A phenylalanine with glutamates close by sits on a strand of our target, a lipocalin-like domain-containing protein from Lacihabitans. Here we follow a nanobody designed against that surface. Every structure and binding effect is predicted; nothing is measured.

Target: MRLIGSYIFLLFQIASCNSNSDDMVYSKRDTILGKWQLFETCISPGNACVLRKVKDGVIIEFKANGEYLVSNSNKGDGAFECGGKYEVFEIQTNPSQQAIEFRPSCNKALWTHRLVFNENNTININPLCIEECRYTFKPVD

Starting nanobody: EVQLVESGGGLVQAGESLRLSCAASGSIGNIYITGWYRQPPGKQREGVAAIYDGRKEQYAESVKGRFAISKANAKNTVYLQMNSLRPEDTAVYYCKVLSKEKEYWGQGTQVTVSS

Computed backbone of the complex, before any changes:
């Protein structure tokens, strides 16, 4: 049972990732809309990044009208100090990269972050960093 | 097409200073990153210093307090002042501009620091 179930499960998962994931991918794979919560960071202090879990991390809600809302934020959280306007765009690099411009409503600052969609339905929204930094968000309701 | 041209590299002794310049041949709009990267012999390219979103200077830990980045917007030029140079600063130094539309790299300038 386990070996047969595991083999069939693996084949079904591979086929589902290519075939059945069309519904999940079509409806949600390429969109950031909705609520996301920071739960993990990996930040380099000059060497390999240090992985840390984040409790009660910032929550960002992306709306279809180009607005974003923020909760669980602190003063000095850059793009996430308050909500405002956002724009997703693609930079013609090699390879090309997705990015987000944030324009918080509480000031005139502009913040640019790199955007990566991960296979496990998390996303990275990484500030521009001279050394490695990763900020990983999970979907929430 | 806009090009980035570095200058100011060379051979120096440990403890000496160099100033690198990077001039853009024209204006680049919507700039997110202006900065300097380096590739030491046999290593991957690494960040040295950059100005993000026109406001925040960041430095790699290995160069903090020794290197200073600055920008002359009227001349489309970015500088890297490198003080107290060490042999491990030996590398090809590249300037980079990342705009909304395109990533620009210079061709690089060699910096060699002998002991």
């Amino acid at each position: 049972m386990r070996l047969i179930g595991s083999y069939i499960f693996l084949l079904f998962q591979i086929a589902s990732c290519n075939s059945n994931s069309d519904d999940m991918v079509y409806s949600k794979r390429d969109t950031i809309l909705g609520k996301w919560q920071l739960f993990e960071t990996c930040i380099s202090p000059g060497n390999a990044c240090v992985l840390r879990k984040v409790k009660d991390g910032v929550i960002i809600e992306f709306k279809a009208n180009g607005e974003y809302l923020v909760s669980n934020s602190n003063k000095g959280d850059g793009a996430f100090e308050c909500g405002g306007k956002y724009e997703v765009f693609e930079i013609q690099t090699n390879p090309s990269q997705q990015a987000i411009e944030f324009r918080p409503s509480c000031n005139k600052a502009l913040w640019t972050h790199r955007l990566v969609f991960n296979e496990n339905n998390t996303i990275n929204i990484n500030p521009l960093c001279i050394e490695e930094c990763r900020y990983t968000f999970k979907p929430v309701d | 097409e806009v090009q980035l041209v570095e200058s100011g590299g060379g051979l120096v002794q440990a403890g000496e200073s160099l100033r690198l310049s990077c001039a853009a041949s024209g204006s680049i709009g919507n700039i997110y990153i202006t900065g300097w990267y380096r590739q030491p012999p046999g290593k991957q390219r690494e960040g040295v210093a950059a100005i993000y979103d026109g406001r925040k200077e960041q430095y790699a830990e290995s160069v903090k307090g020794r290197f200073a980045i600055s920008k002359a917007n009227a001349k489309n030029t970015v500088y890297l002042q490198m003080n107290s140079l060490r042999p491990e600063d030996t590398a090809v130094y590249y300037c980079k501009v990342l705009s909304k539309e395109k990533e620009y790299w210079g061709q690089g300038t060699q910096v060699t620091v002998s002991s």

Numbering runs sequentially along each chain, without an antibody scheme. Substitutions are always in the binder.

Q: A50 in CDR2 grazes target I130. Is A to E at position 50 favourable for binding?

A: No, it is predicted to be very unfavourable. No reliable pose emerges, perhaps because a charge sits poorly beside isoleucine.

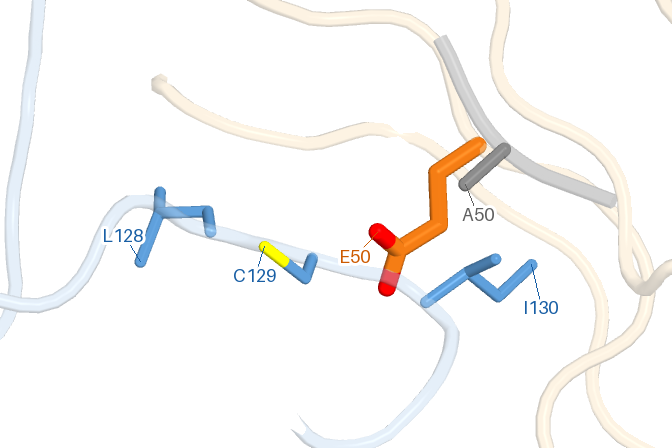
A to E at position 50 near target L128, C129 and I130, with the old side chain gray, the new orange and target residues blue. These views use one predicted model apiece and draw its polar contacts as dashes; the description keeps to bonds found in a majority of the models.

Q: K100 in CDR3 forms a salt bridge with target E87 and rests against F89. If K to F at position 100 were the only difference, would binding stay the same?

A: No, predicted binding drops sharply, with no dependable pose. Losing the charge pair is a likely cause.

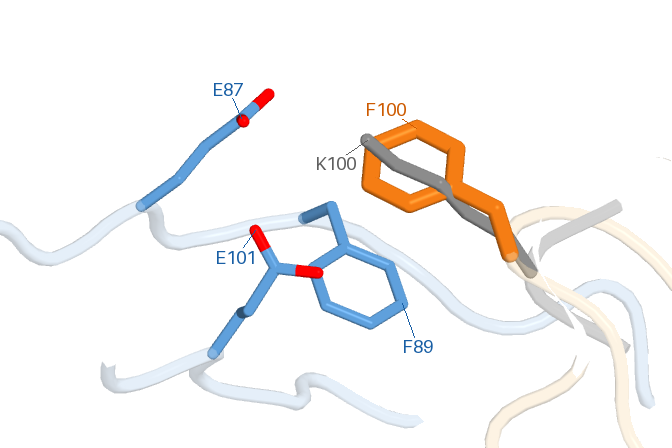
K to F at position 100, with target E87, F89 and E101.

Q: Y32 touches target F89, L110 and T112 and hydrogen-bonds to target E101. Y52 touches target L128 and C129 and bonds to the C129 and I130 backbone, while R55 bonds to target L110's backbone. Do Y to F at position 32, Y to W at 52 and R to E at 55 improve or spoil binding?

A: They spoil predicted binding. F32 meets target F89, I91 and T112, W52 meets target W111, P127 and L128, and E55 has no lasting partner. All three lose their hydrogen bonds, a plausible shared cost.

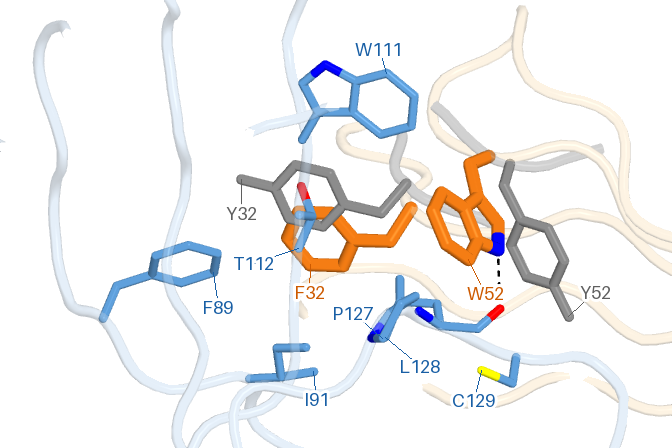
Y to F at 32 and Y to W at 52, with target F89, W111 and L128.

Q: L98 leans on target I91. Would L to Y at position 98, with those two tyrosines replaced by Y to I at 32 and Y to D at 52, bind better or worse?

A: Neither; the prediction is about the same, so we keep the starting design. I32 retains target F89 and T112, while D52 disengages. Y98 touches target I91 and L128 and hydrogen-bonds to Q97, so gains may offset losses.

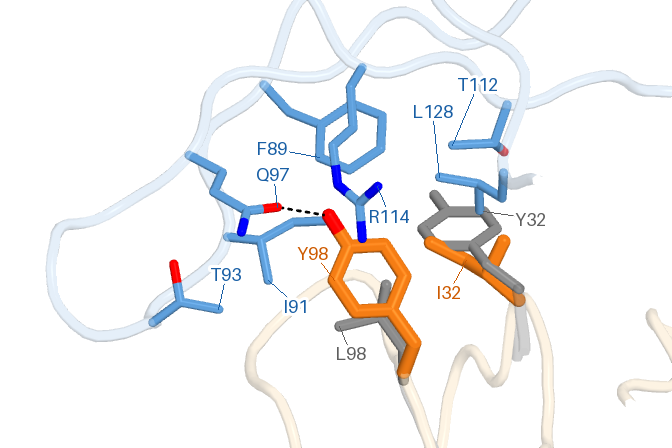
Y to I at 32 and L to Y at 98, with target F89, I91 and Q97.

Q: D53 touches target L110 and W111 and hydrogen-bonds to T112. Q58 touches target I130 and bonds to the L128 and I130 backbone. Do D to N at position 53, Q to L at 58 and K to Y at salt-bridging 100 disrupt association?

A: Yes, modelled association suffers badly, leaving no convincing pose. Lost polar contacts may be responsible.

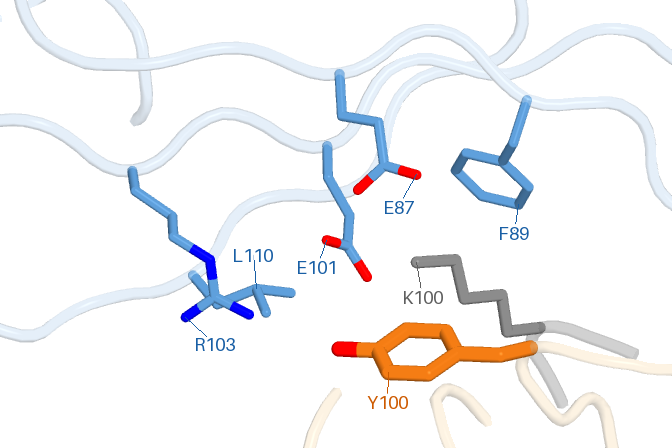
K to Y at position 100, overlaid on the earlier pose, with target E87 and F89.

Q: Y59 brushes target I130, which Q58 holds, and K100 pairs with target E87. Are Q to F at position 58, Y to W at 59 and K to L at 100 favourable?

A: No, this candidate is predicted to be far worse and cannot be placed reliably. It again removes the charge at 100, though the other substitutions may contribute.

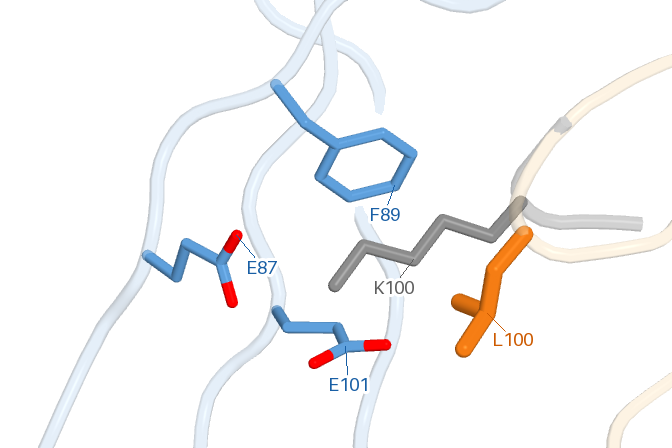
K to L at position 100, overlaid on the earlier pose, with target E87 and F89.

Q: Y32 lies among target F89, E101, L110 and T112. With only Y to Q at position 32, would binding stay the same?

A: No, it is expected to decrease. Q32 touches and hydrogen-bonds to target T112 alone, suggesting that a polar amide poorly replaces the ring's nonpolar packing.

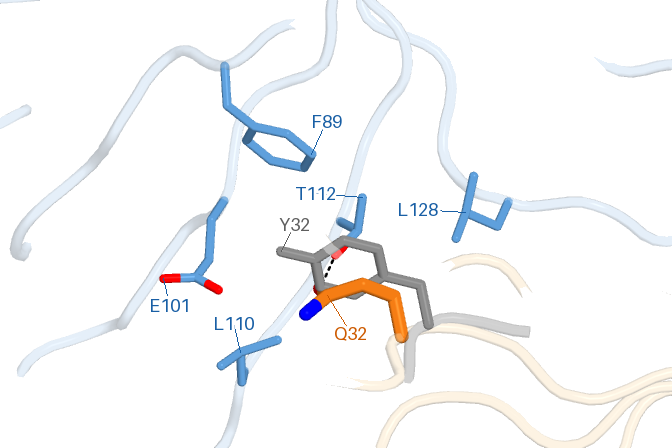
Y to Q at position 32, with target F89, L110 and T112.

Q: S99 skims target I91, while Y32 and Q58 hold the target's F89 patch and I130 loop. Do Y to F at position 32, Q to L at 58 and S to Y at 99 improve or spoil binding?

A: They severely spoil predicted binding, and no trustworthy pose remains. Lost hydrogen bonds or added bulk could be to blame.

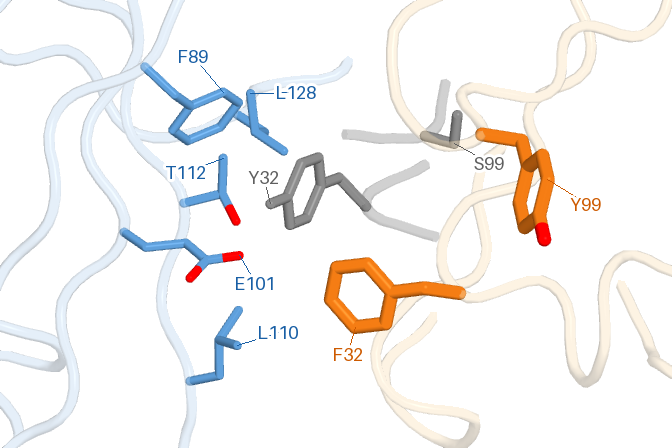
Y to F at 32 and S to Y at 99, overlaid on the earlier pose, with target F89 and T112.

Q: L98 sits against target I91. Would L to E at position 98 bind better or worse than the best design so far?

A: Far worse, the prediction says, with no settled pose. Burying a carboxylate against a hydrophobic surface is probably costly.

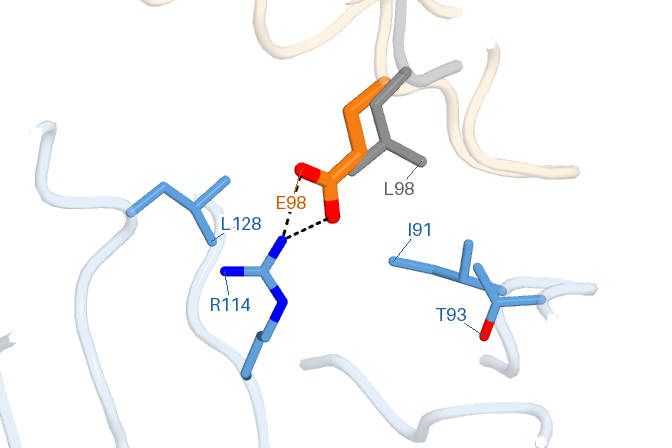
L to E at position 98, with target I91 and L128.

Q: K100 contacts target E87 and F89. Does K to R at position 100 disrupt association?

A: No, predicted association improves, and we carry this forward. R100 keeps target F89 and bridges both target E87 and E101, probably helped by its broad guanidinium group. Elsewhere, hydrogen bonds appear to target Q92 and E131, while D53 loses those to target T112.

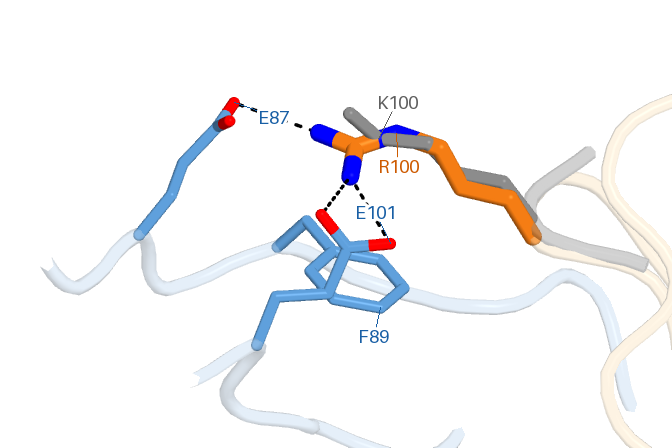
K to R at position 100, with target E87, F89 and E101.

Q: D53 now only grazes target L110. Is D to Q at position 53 favourable?

A: Yes, it is predicted to be favourable, and it stays. Q53 also scarcely reaches target L110, so contacts do not explain the gain.

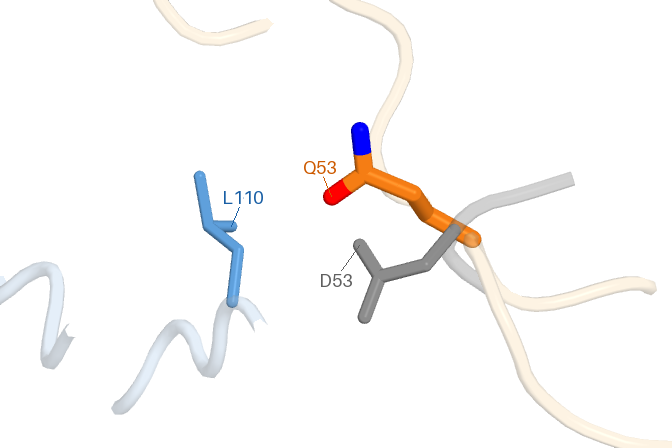
D to Q at position 53, with target L110.

Q: Q58 bonds to target I130, and L98 touches target I91 and L128. E103 touches target T93 and shares a backbone hydrogen bond with Q92. With Q to I at position 58, L to W at 98 and E to L at 103, would binding stay the same?

A: No, computed binding falls steeply, without a credible pose. Crowding at 98 or losing the amide at 58 might explain it.

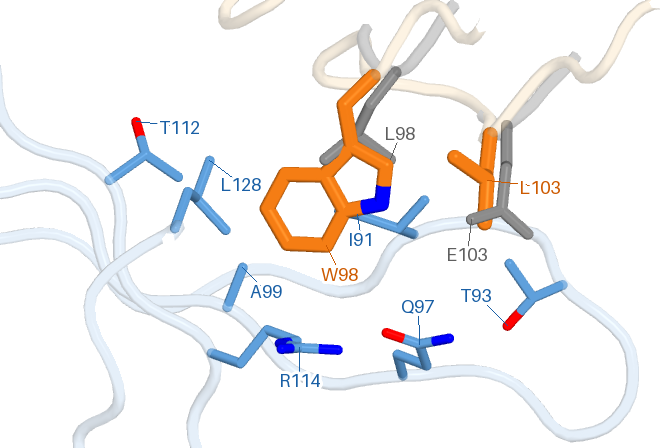
L to W at 98 and E to L at 103, with target I91, T93 and L128.

Q: Y59 brushes target I130 and E131, while L98 and E103 hold the contacts just described. Do Y to L at position 59, L to P at 98 and E to D at 103 improve or spoil binding?

A: They greatly spoil modelled binding, leaving the pose uncertain. Proline may distort CDR3, but its effect is not isolated.

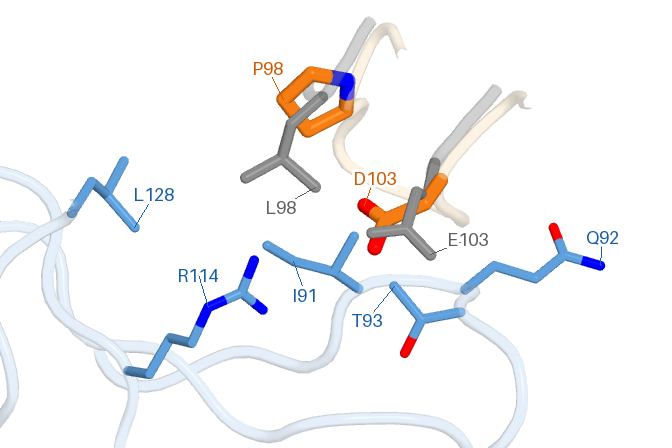
E to D at 103 and L to P at 98, overlaid on the earlier pose, with target I91 and T93.

Q: Y32 touches target F89, L110 and T112 and bonds to target E101. I33 meets target L128, and R55 meets target W111. Would Y to L at position 32, I to M at 33 and R to K at 55 bind better or worse?

A: Better, by prediction, and all three carry forward. L32 keeps only target T112, while M33 and K55 have no persistent partners. Binder Y37 gains target I130, but the contacts offer no clear explanation.

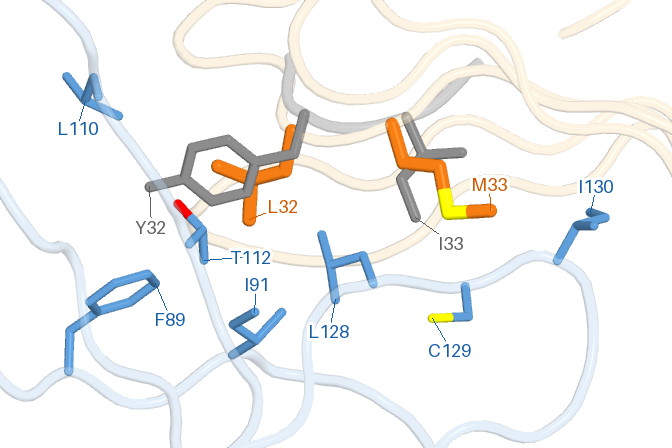
Y to L at 32 and I to M at 33, with target F89, T112 and L128.

Q: Y52 touches target L128, binder E101 shares a backbone bond with target Q92, and K102 rests on that glutamine. Do Y to A at position 52, E to R at 101 and K to A at 102 disrupt association?

A: No, predicted association is essentially unaffected, and the candidate is not kept. Both alanines make only glancing contact. R101 preserves the backbone bond, which may explain why reversing its charge is tolerated.

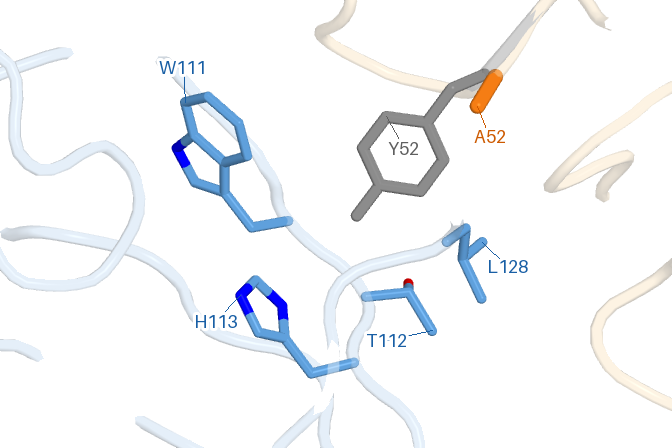
Y to A at position 52, with target W111 and L128.

The best design overall carries L32, M33, Q53, K55 and R100. It is predicted to bind far better than the start, with a confidently modelled interface.

Final nanobody: EVQLVESGGGLVQAGESLRLSCAASGSIGNILMTGWYRQPPGKQREGVAAIYQGKKEQYAESVKGRFAISKANAKNTVYLQMNSLRPEDTAVYYCKVLSREKEYWGQGTQVTVSS

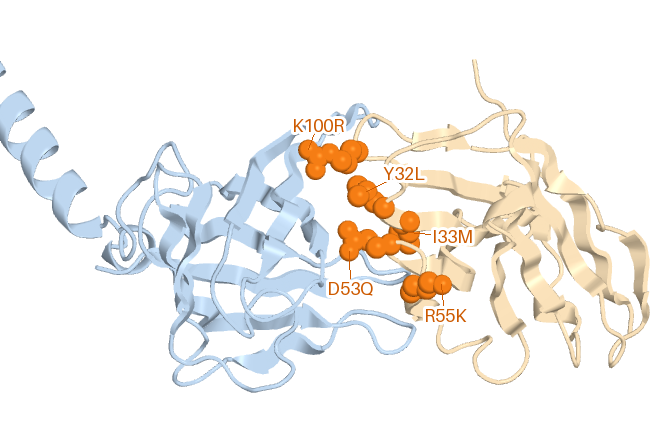
The final complex, with the target pale blue, the binder pale orange and substituted side chains as orange spheres.

So what does this target want? The predictions favour a positive charge at binder position 100, especially arginine, reaching target E87 and E101 beside F89. They favour a hydrophobic residue at 98 against target I91 and L128. Nonpolar packing seems to suit 32, where leucine serves alongside other substitutions, and glutamine beats aspartate at 53. Binder Y37, A50 and Q58 surround target I130, while binder positions 101 to 103 line target Q92 and T93.

The predictions disfavour glutamate at 50 or 98, glutamine at 32 and uncharged hydrophobic residues at 100. Q58 also looks worth keeping: every candidate replacing it fares far worse, though none changes it alone.